Designing a minibinder against a cyclase from the Terrabacteria group

Target sequence: MATMVIRHPVVDYGSWRAVYDEVAPLRDRHGCTAERVLRDADDPETVLVLHDFPTLDGARSFAADPGLKAAMQRAGVAGPPRIEFYAE

Starting binder sequence: DDEVSEDLRELIQAIRQLLREGRPPPDFEELKERFIRHARESGRDELAEFFWWIPQYIENLYEFLYRTDDPRKARRLRRYLRYYLEFLERLLQ

In silico complex, binder last:
């Protein structure tokens, strides 16, 4: 099991969340089995998202999908994402 | 790299104009596209990927800064633009 952690600011949380929900099929296509959206306690328009995958390969393929970059641009990401991969 | 450095100077000047005057220069989209192209052509793959993202973040910040009537949101968005200016200026050093 692997988890992709992605953290970035957004220009507007509501707008970002709408796009995030809309692109659930992209996550499903790469095998994402669970997700959790957290908001930074000091800046609630910075998000930390945990995505679980059965394999590290699925997590890496999701992160590399050009559709993710396009979705992040459309969603109003306001700064460079930190993307990290963890395995058990 | 002279082309990337010149593009960085122009981008920094455009962002400074936006922060001071509340409007971008009329050629901001062409400037963004040229910056991305030159960064990709520089052969610095890590820097090309990073520089692909910076104009996208500036565009997102600008679009929302232009639309918002909320002074708290405007202040937050200007703060991010300032961080990007400082970051870009450091890369020129």

All structures and effects on binding here are computed predictions, not measurements.

1. Problem: What does L61I, in the binder's third helix, do to the starting design? Solution: It is predicted to boost binding and is carried forward. L61 rests against target V11 and A78, whereas isoleucine touches only A78. Binder N60 gains a hydrogen bond to target Q73 and binder R76 settles against target D43, although binder K73 loses its salt bridge to target E45. Branching closer to the backbone may let the neighbouring side chains fit better while keeping this spot hydrophobic.

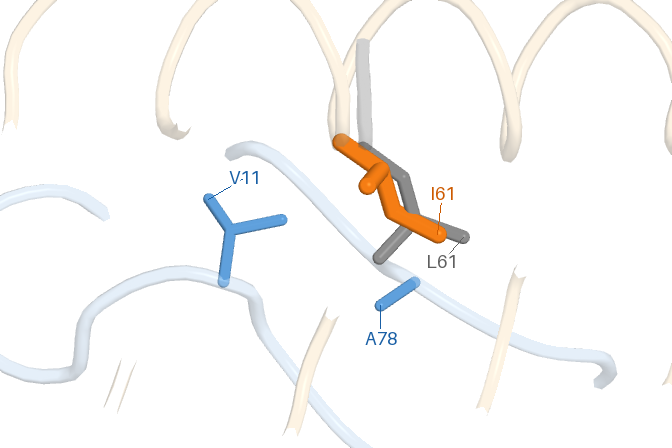
L61I with the old side chain in gray, the new one in orange, and target V11 and A78 in blue. Here and below, any dashes link polar atoms that lie close in one sampled model; only those that persist from model to model count as bonds in the text.

2. Problem: How does the best design so far respond to Y80N in helix 4? Solution: Predicted binding diminishes sharply, so Y80 stays. The tyrosine lies against target P9, and with asparagine the binder can no longer be placed reliably on the target. Aromatic rings stack well on proline, and a short polar amide probably cannot supply that surface.

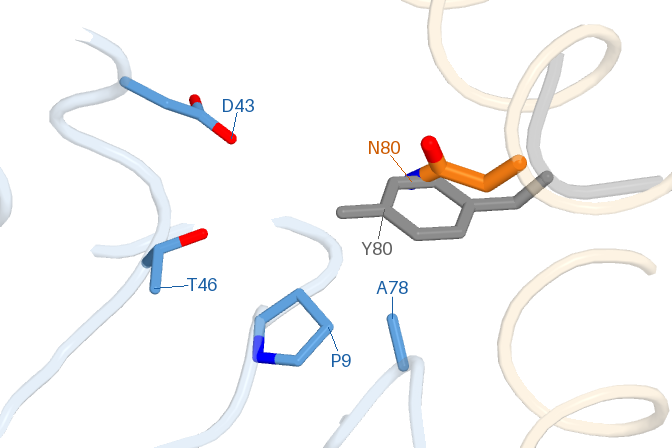
Y80N beside target P9, D43, T46 and A78.

3. Problem: What follows from L77K, also in helix 4? Solution: This swap is predicted to diminish binding greatly and is dropped. L77 makes a hydrophobic contact with target V11, while the lysine version has no trustworthy bound structure. A likely reason is the cost of pulling a charged group out of water and setting it beside a valine.

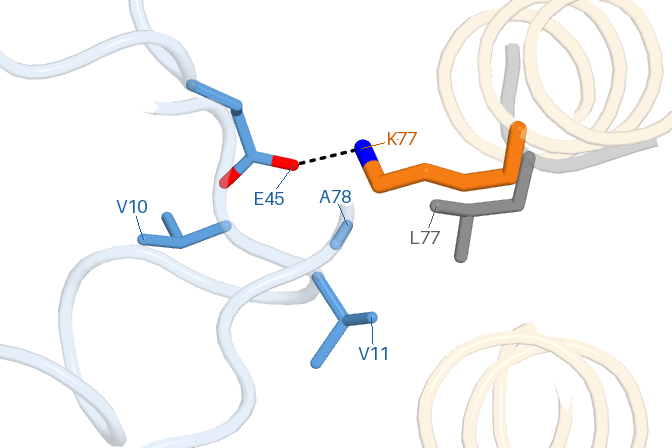
L77K with target V10, V11, E45 and A78.

4. Problem: How does N60K/R76I, spanning helices 3 and 4, fare? Solution: The pair diminishes predicted binding, and neither swap is kept. N60 hydrogen bonds to target Q73 and to the backbone of Q73 and V77; lysine merely leans on target V11 and G76. R76 bonds to the backbone of target V10 and E45 and forms a salt bridge with D43; isoleucine only grazes E45. New salt bridges, from binder K73 to target E45 and binder R79 to target D43, apparently fail to compensate. Either swap, or both, could be responsible.

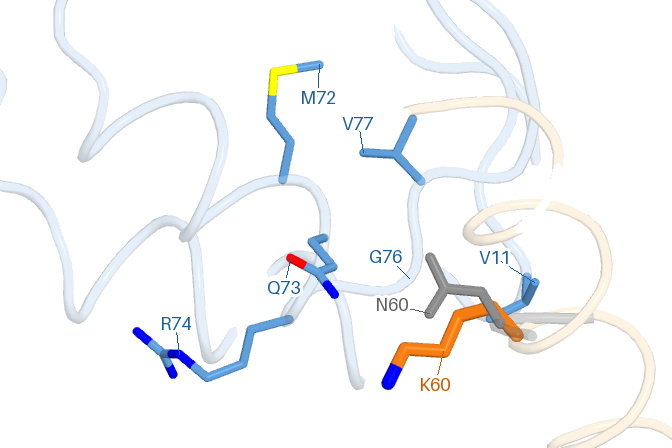
N60K among target V11, M72, Q73, G76 and V77.

5. Problem: What is the effect of F64K in helix 3? Solution: Binding is predicted to diminish, and the swap is set aside. Lysine touches target V11 and D12 just as phenylalanine does, but forms no salt bridge with the aspartate, so a nearby opposite charge is no guarantee of pairing. Binder Y80 even gains contact with target A78. These contacts do not explain the decline.

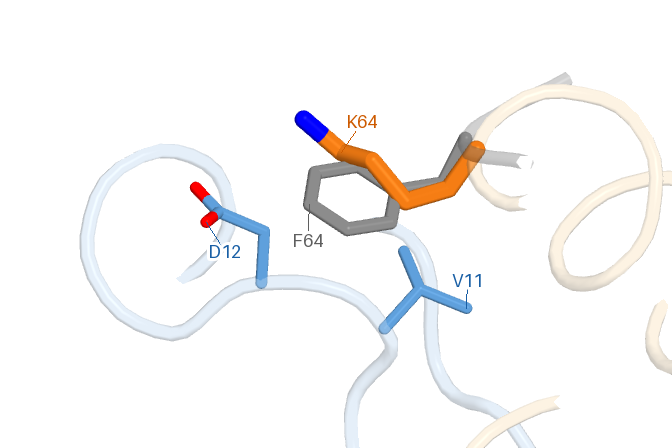
F64K next to target V11 and D12.

6. Problem: What happens with L77M in helix 4? Solution: Methionine is expected to diminish binding, so leucine remains. The contact with target V11 survives, and binder Y80 and Y84 pick up target A78 and P80, respectively. However, binder N60 loses a hydrogen bond to target Q73, and binder R76 no longer sits snugly against target D43. Taken with L77K, this suggests that leucine's branched shape matters as well as its hydrophobicity.

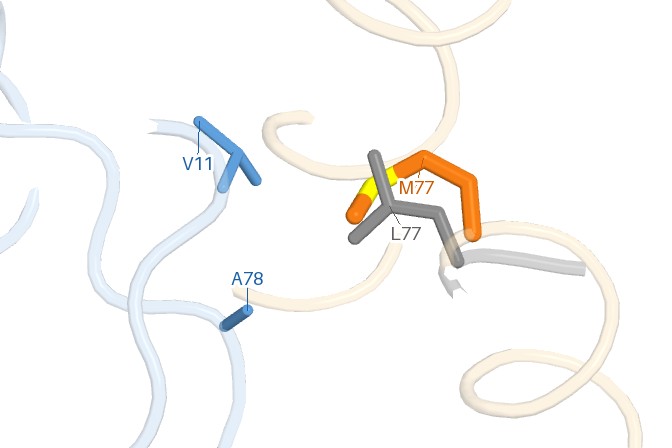
L77M alongside target V11 and A78.

7. Problem: How does Y84W, in helix 4, compare with the best design so far? Solution: It diminishes modelled binding and is not adopted. Tryptophan preserves tyrosine's hydrogen bond to the backbone of target A78 and adds contact with P80. Despite some gains elsewhere, binder R76 loses its salt bridge to target D43, and binder N60 loses a hydrogen bond to target Q73. The larger ring may nudge the binder enough to disturb these polar contacts.

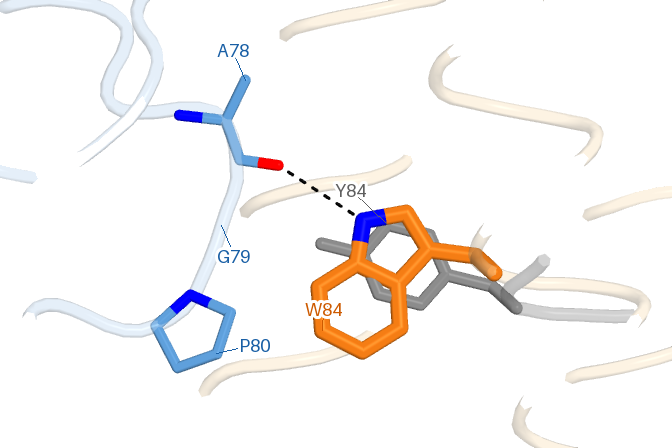
Y84W by target A78, G79 and P80.

8. Problem: What comes of E49K/N60S, both in helix 3? Solution: Together they are predicted to diminish binding severely, and both are discarded. Beforehand, E49 forms a salt bridge with target K69, and N60 bonds to the backbone of target Q73 and V77. Afterwards, no dependable bound arrangement emerges. Lysine may repel K69 and serine may be too short to reach the backbone, but this trial cannot separate the effects.

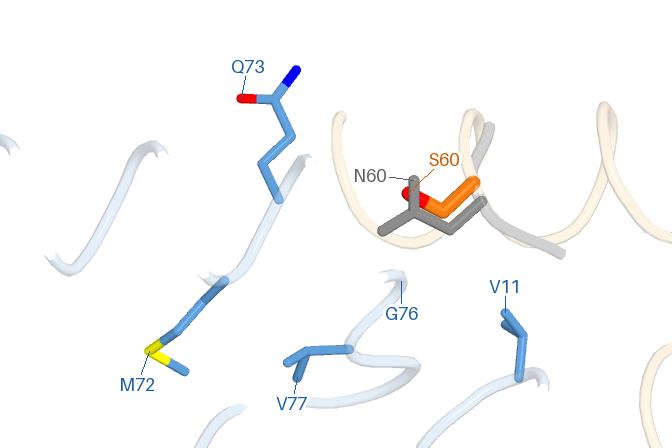
N60S with target V11, M72, Q73, G76 and V77.

9. Problem: What does W52F/Y84N, in helices 3 and 4, do? Solution: The pair boosts predicted binding and joins L61I in the best design so far. W52 lies against target K69, whereas F52 finds no lasting contact. N84 keeps the hydrogen bond to the backbone of target A78 with a much smaller side chain. Target D43 gains a salt bridge from binder R79 and a hydrogen bond from binder Y80. Binder W53 trades target M72 for Q73, and binder K73 loses its salt bridge to target D12. Less bulk may let the helices settle differently, though neither swap can be credited alone.

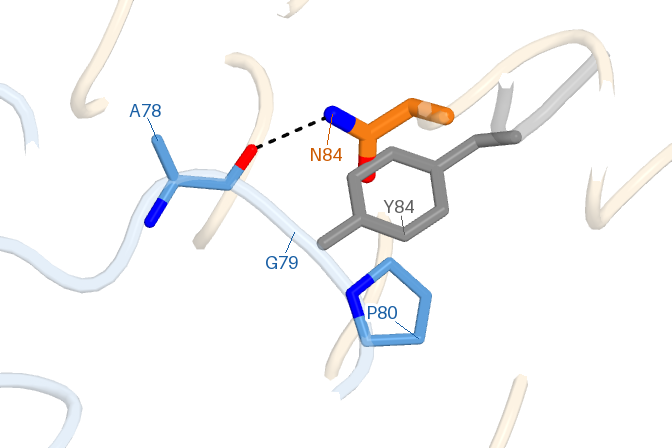
Y84N near target A78, G79 and P80, with the old binder laid onto the new pose.

10. Problem: What is the result of E49D in helix 3? Solution: Predicted binding is essentially unchanged, and E49 is retained. Glutamate forms a salt bridge with target K69, while the shorter aspartate holds no consistent contact with the target. The bridge itself therefore seems to contribute little, at least while the position stays negatively charged.

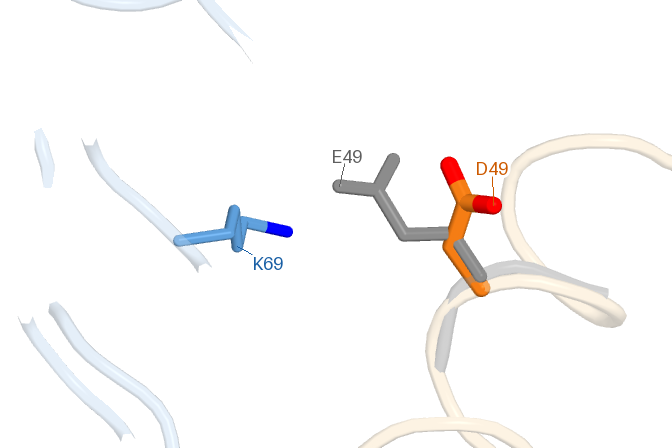
E49D and target K69.

11. Problem: How does the design respond to Y57H/Y80R, in helices 3 and 4? Solution: Computed binding diminishes steeply, so both tyrosines stay. Y57 covers the target loop from V77 to P80. Y80 now touches target P9, D43, E45 and A78, with hydrogen bonds to D43 and the E45 backbone. With histidine and arginine, the binder's placement becomes uncertain. More polar side chains probably cover these surfaces poorly, but the share of each swap is unknown.

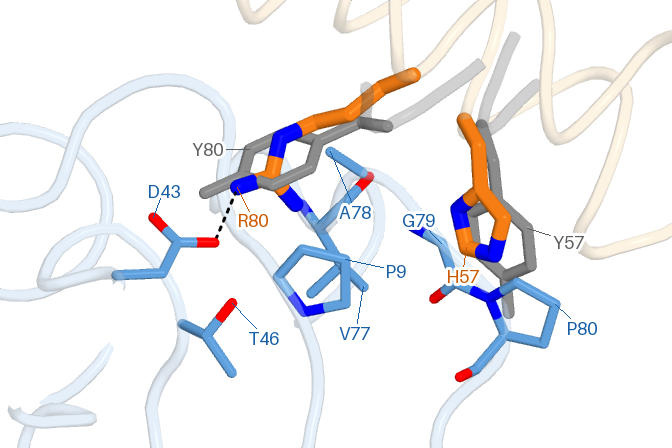
Y57H/Y80R amid target P9, D43, T46 and V77 to P80.

12. Problem: What about Y57L, alone in helix 3? Solution: Leucine is predicted to diminish binding greatly and is rejected. Tyrosine spreads across target V77, A78, G79 and P80, and without it no convincing complex is modelled. Hydrophobicity alone appears insufficient. Glycine leaves the loop's backbone exposed, which plausibly suits a broad, flat ring better than a branched aliphatic group.

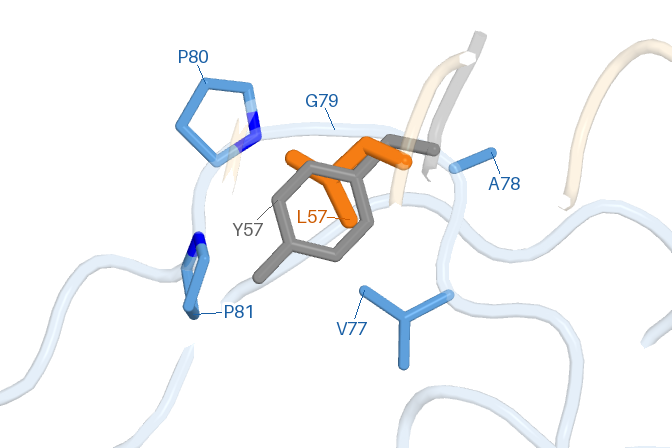
Y57L beside target V77, A78, G79, P80 and P81.

13. Problem: How does F64S in helix 3 fare? Solution: Serine is predicted to boost binding, and it enters the best design so far. It still touches target V11, as phenylalanine does. Binder F52 now meets target K69 and Q73, while binder Q56 and Y80 stop resting on target Q73 and E45, respectively. Binder R40 also approaches target K69, a normally unfavorable meeting of like charges. Since the long lysine fares worse at position 64, small size may be what helps, although the mixed contact changes leave the cause unclear.

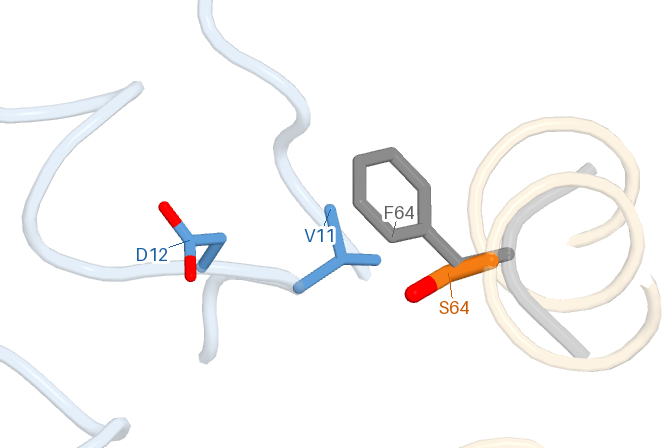
F64S with target V11 and D12.

14. Problem: What does F87Y do in helix 4? Solution: It leaves predicted binding about level, and F87 stays. Either ring lies against target P80. With tyrosine, neighbouring binder Y83 loses its contacts with target P9 and G79 and its hydrogen bond to the P80 backbone. The contacts do not show why those losses cost so little.

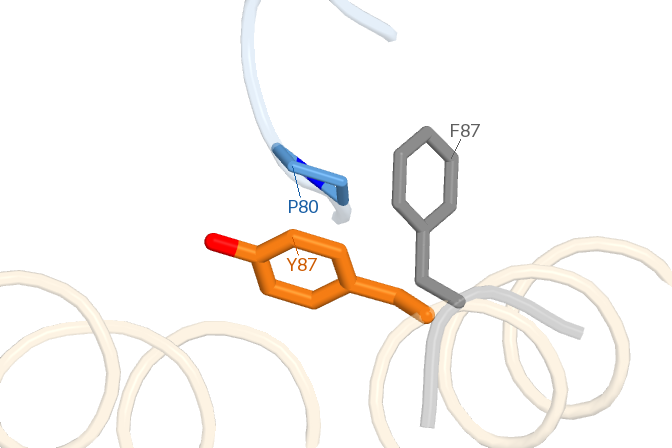
F87Y next to target P80.

15. Problem: What follows from I15L/Y80L, in helices 1 and 4? Solution: Binding is expected to diminish, and the pair is left behind. Binder position 15 has no stable contact with the target in either form. L80 keeps the contact with target P9 but gives up those with A78 and D43, including the hydrogen bond. Binder F52 also leaves target K69 and Q73, while binder K73 regains its salt bridge to target D12. Lost reach at position 80 is a plausible cause, though an effect of I15L within the binder cannot be excluded.

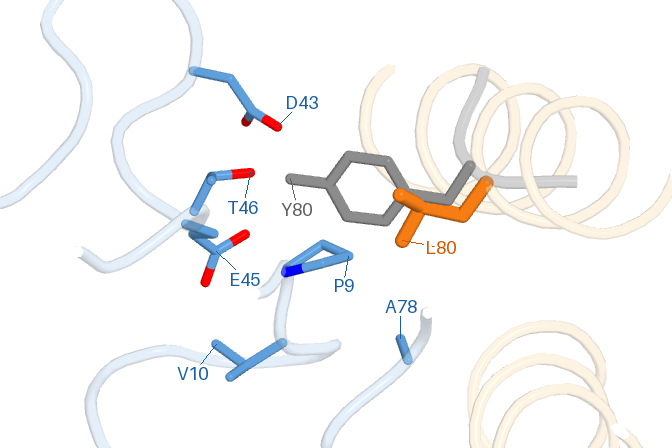
Y80L among target P9, D43, E45 and A78.

16. Problem: What is the effect of R76K in helix 4? Solution: The swap diminishes predicted binding, so arginine is kept. R76 hydrogen bonds to the backbone of target V11 and lies along E45. Lysine loses that bond and instead forms salt bridges with target D43 and E45, while binder K73 pairs with target D12. Arginine's backbone bond may be worth more than these charge pairs, which often add little when exposed to water.

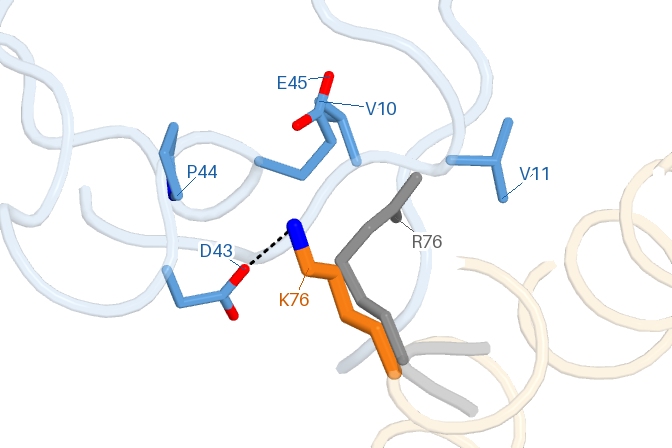
R76K near target V10, V11, D43, P44 and E45.

17. Problem: How does Y80F, in helix 4, compare with the best design so far? Solution: Modelled binding diminishes, and tyrosine remains. Phenylalanine still touches target P9, D43 and A78 and adds E45, but it has no hydroxyl to bond with D43. Binder F52 also loses target K69 and Q73, as binder Q56 returns to Q73. Because this swap removes only the hydroxyl, it suggests that the polar tip contributes along with the ring.

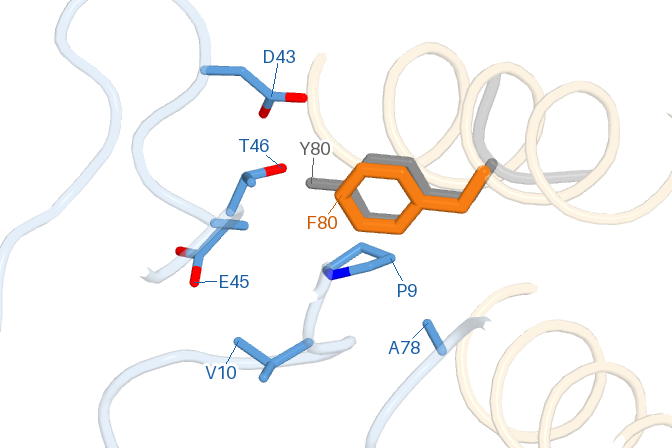
Y80F alongside target P9, D43, E45 and A78.

18. Problem: What happens with E49K by itself, in helix 3? Solution: It is predicted to diminish binding sharply and is not kept. The salt bridge to target K69 disappears, and lysine finds no steady partner. Binder R40 and F52 also move away from K69, and new contacts with target Q73 and P80 do not make up the difference. Since E49D loses the same bridge with little effect, repulsion between positive charges is the likelier explanation.

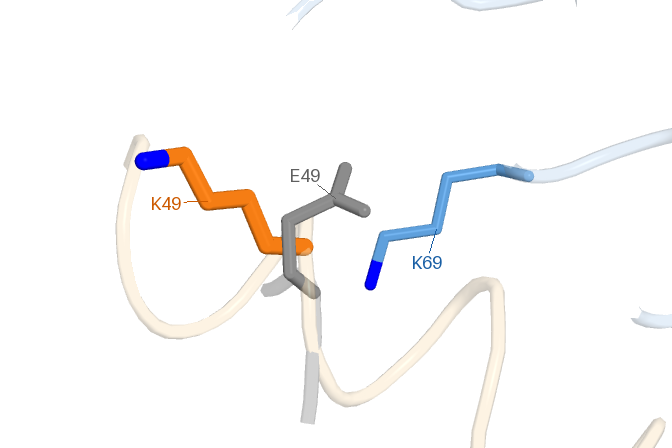
E49K and target K69.

The best design overall comes from trial 13 and carries W52F/L61I/F64S/Y84N. Together these swaps are predicted to boost binding greatly over the start, and the interface is modelled with confidence.

Final binder sequence: DDEVSEDLRELIQAIRQLLREGRPPPDFEELKERFIRHARESGRDELAEFFFWIPQYIENIYESLYRTDDPRKARRLRRYLRYNLEFLERLLQ

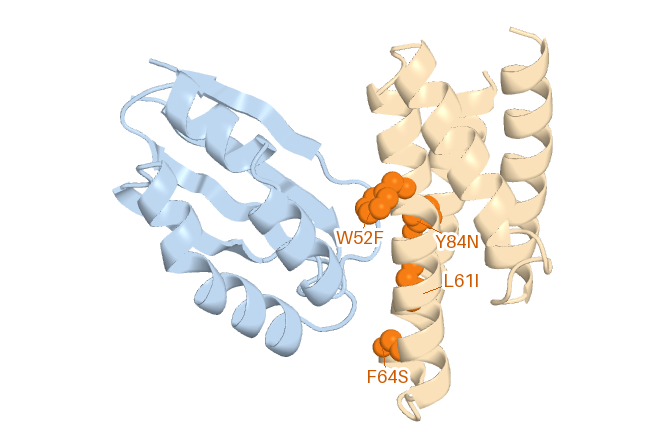
The whole final complex, with the target in pale blue, the binder in pale orange and side chains that differ from the start as orange spheres.

The predictions favor a binder whose third and fourth helices present aromatic rings to target P9 and the V77 to P80 loop. Binder Y57 lies along that loop, and binder Y80 spans target P9 and A78 while bonding to D43. Binder Y83 and F87 add contact around target P80, with tyrosine tolerated at 87. Binder W53, never varied, covers the target helix at K69, M72 and Q73. Among aliphatic side chains, the preferred shapes are leucine at binder position 77, against target V11, and isoleucine at 61, against target A78.

Around this centre, the predictions favor arginine at binder position 76 for bonding to the target backbone, an acidic residue at 49 near target K69, and a small serine at 64. Binder N60 and N84 also bond to the target backbone, but the case for them, as for F52, rests on paired swaps. They argue against lysine at binder positions 49, 64, 76 and 77, methionine at 77, tryptophan at 84, and giving up the tyrosine at 57 or 80.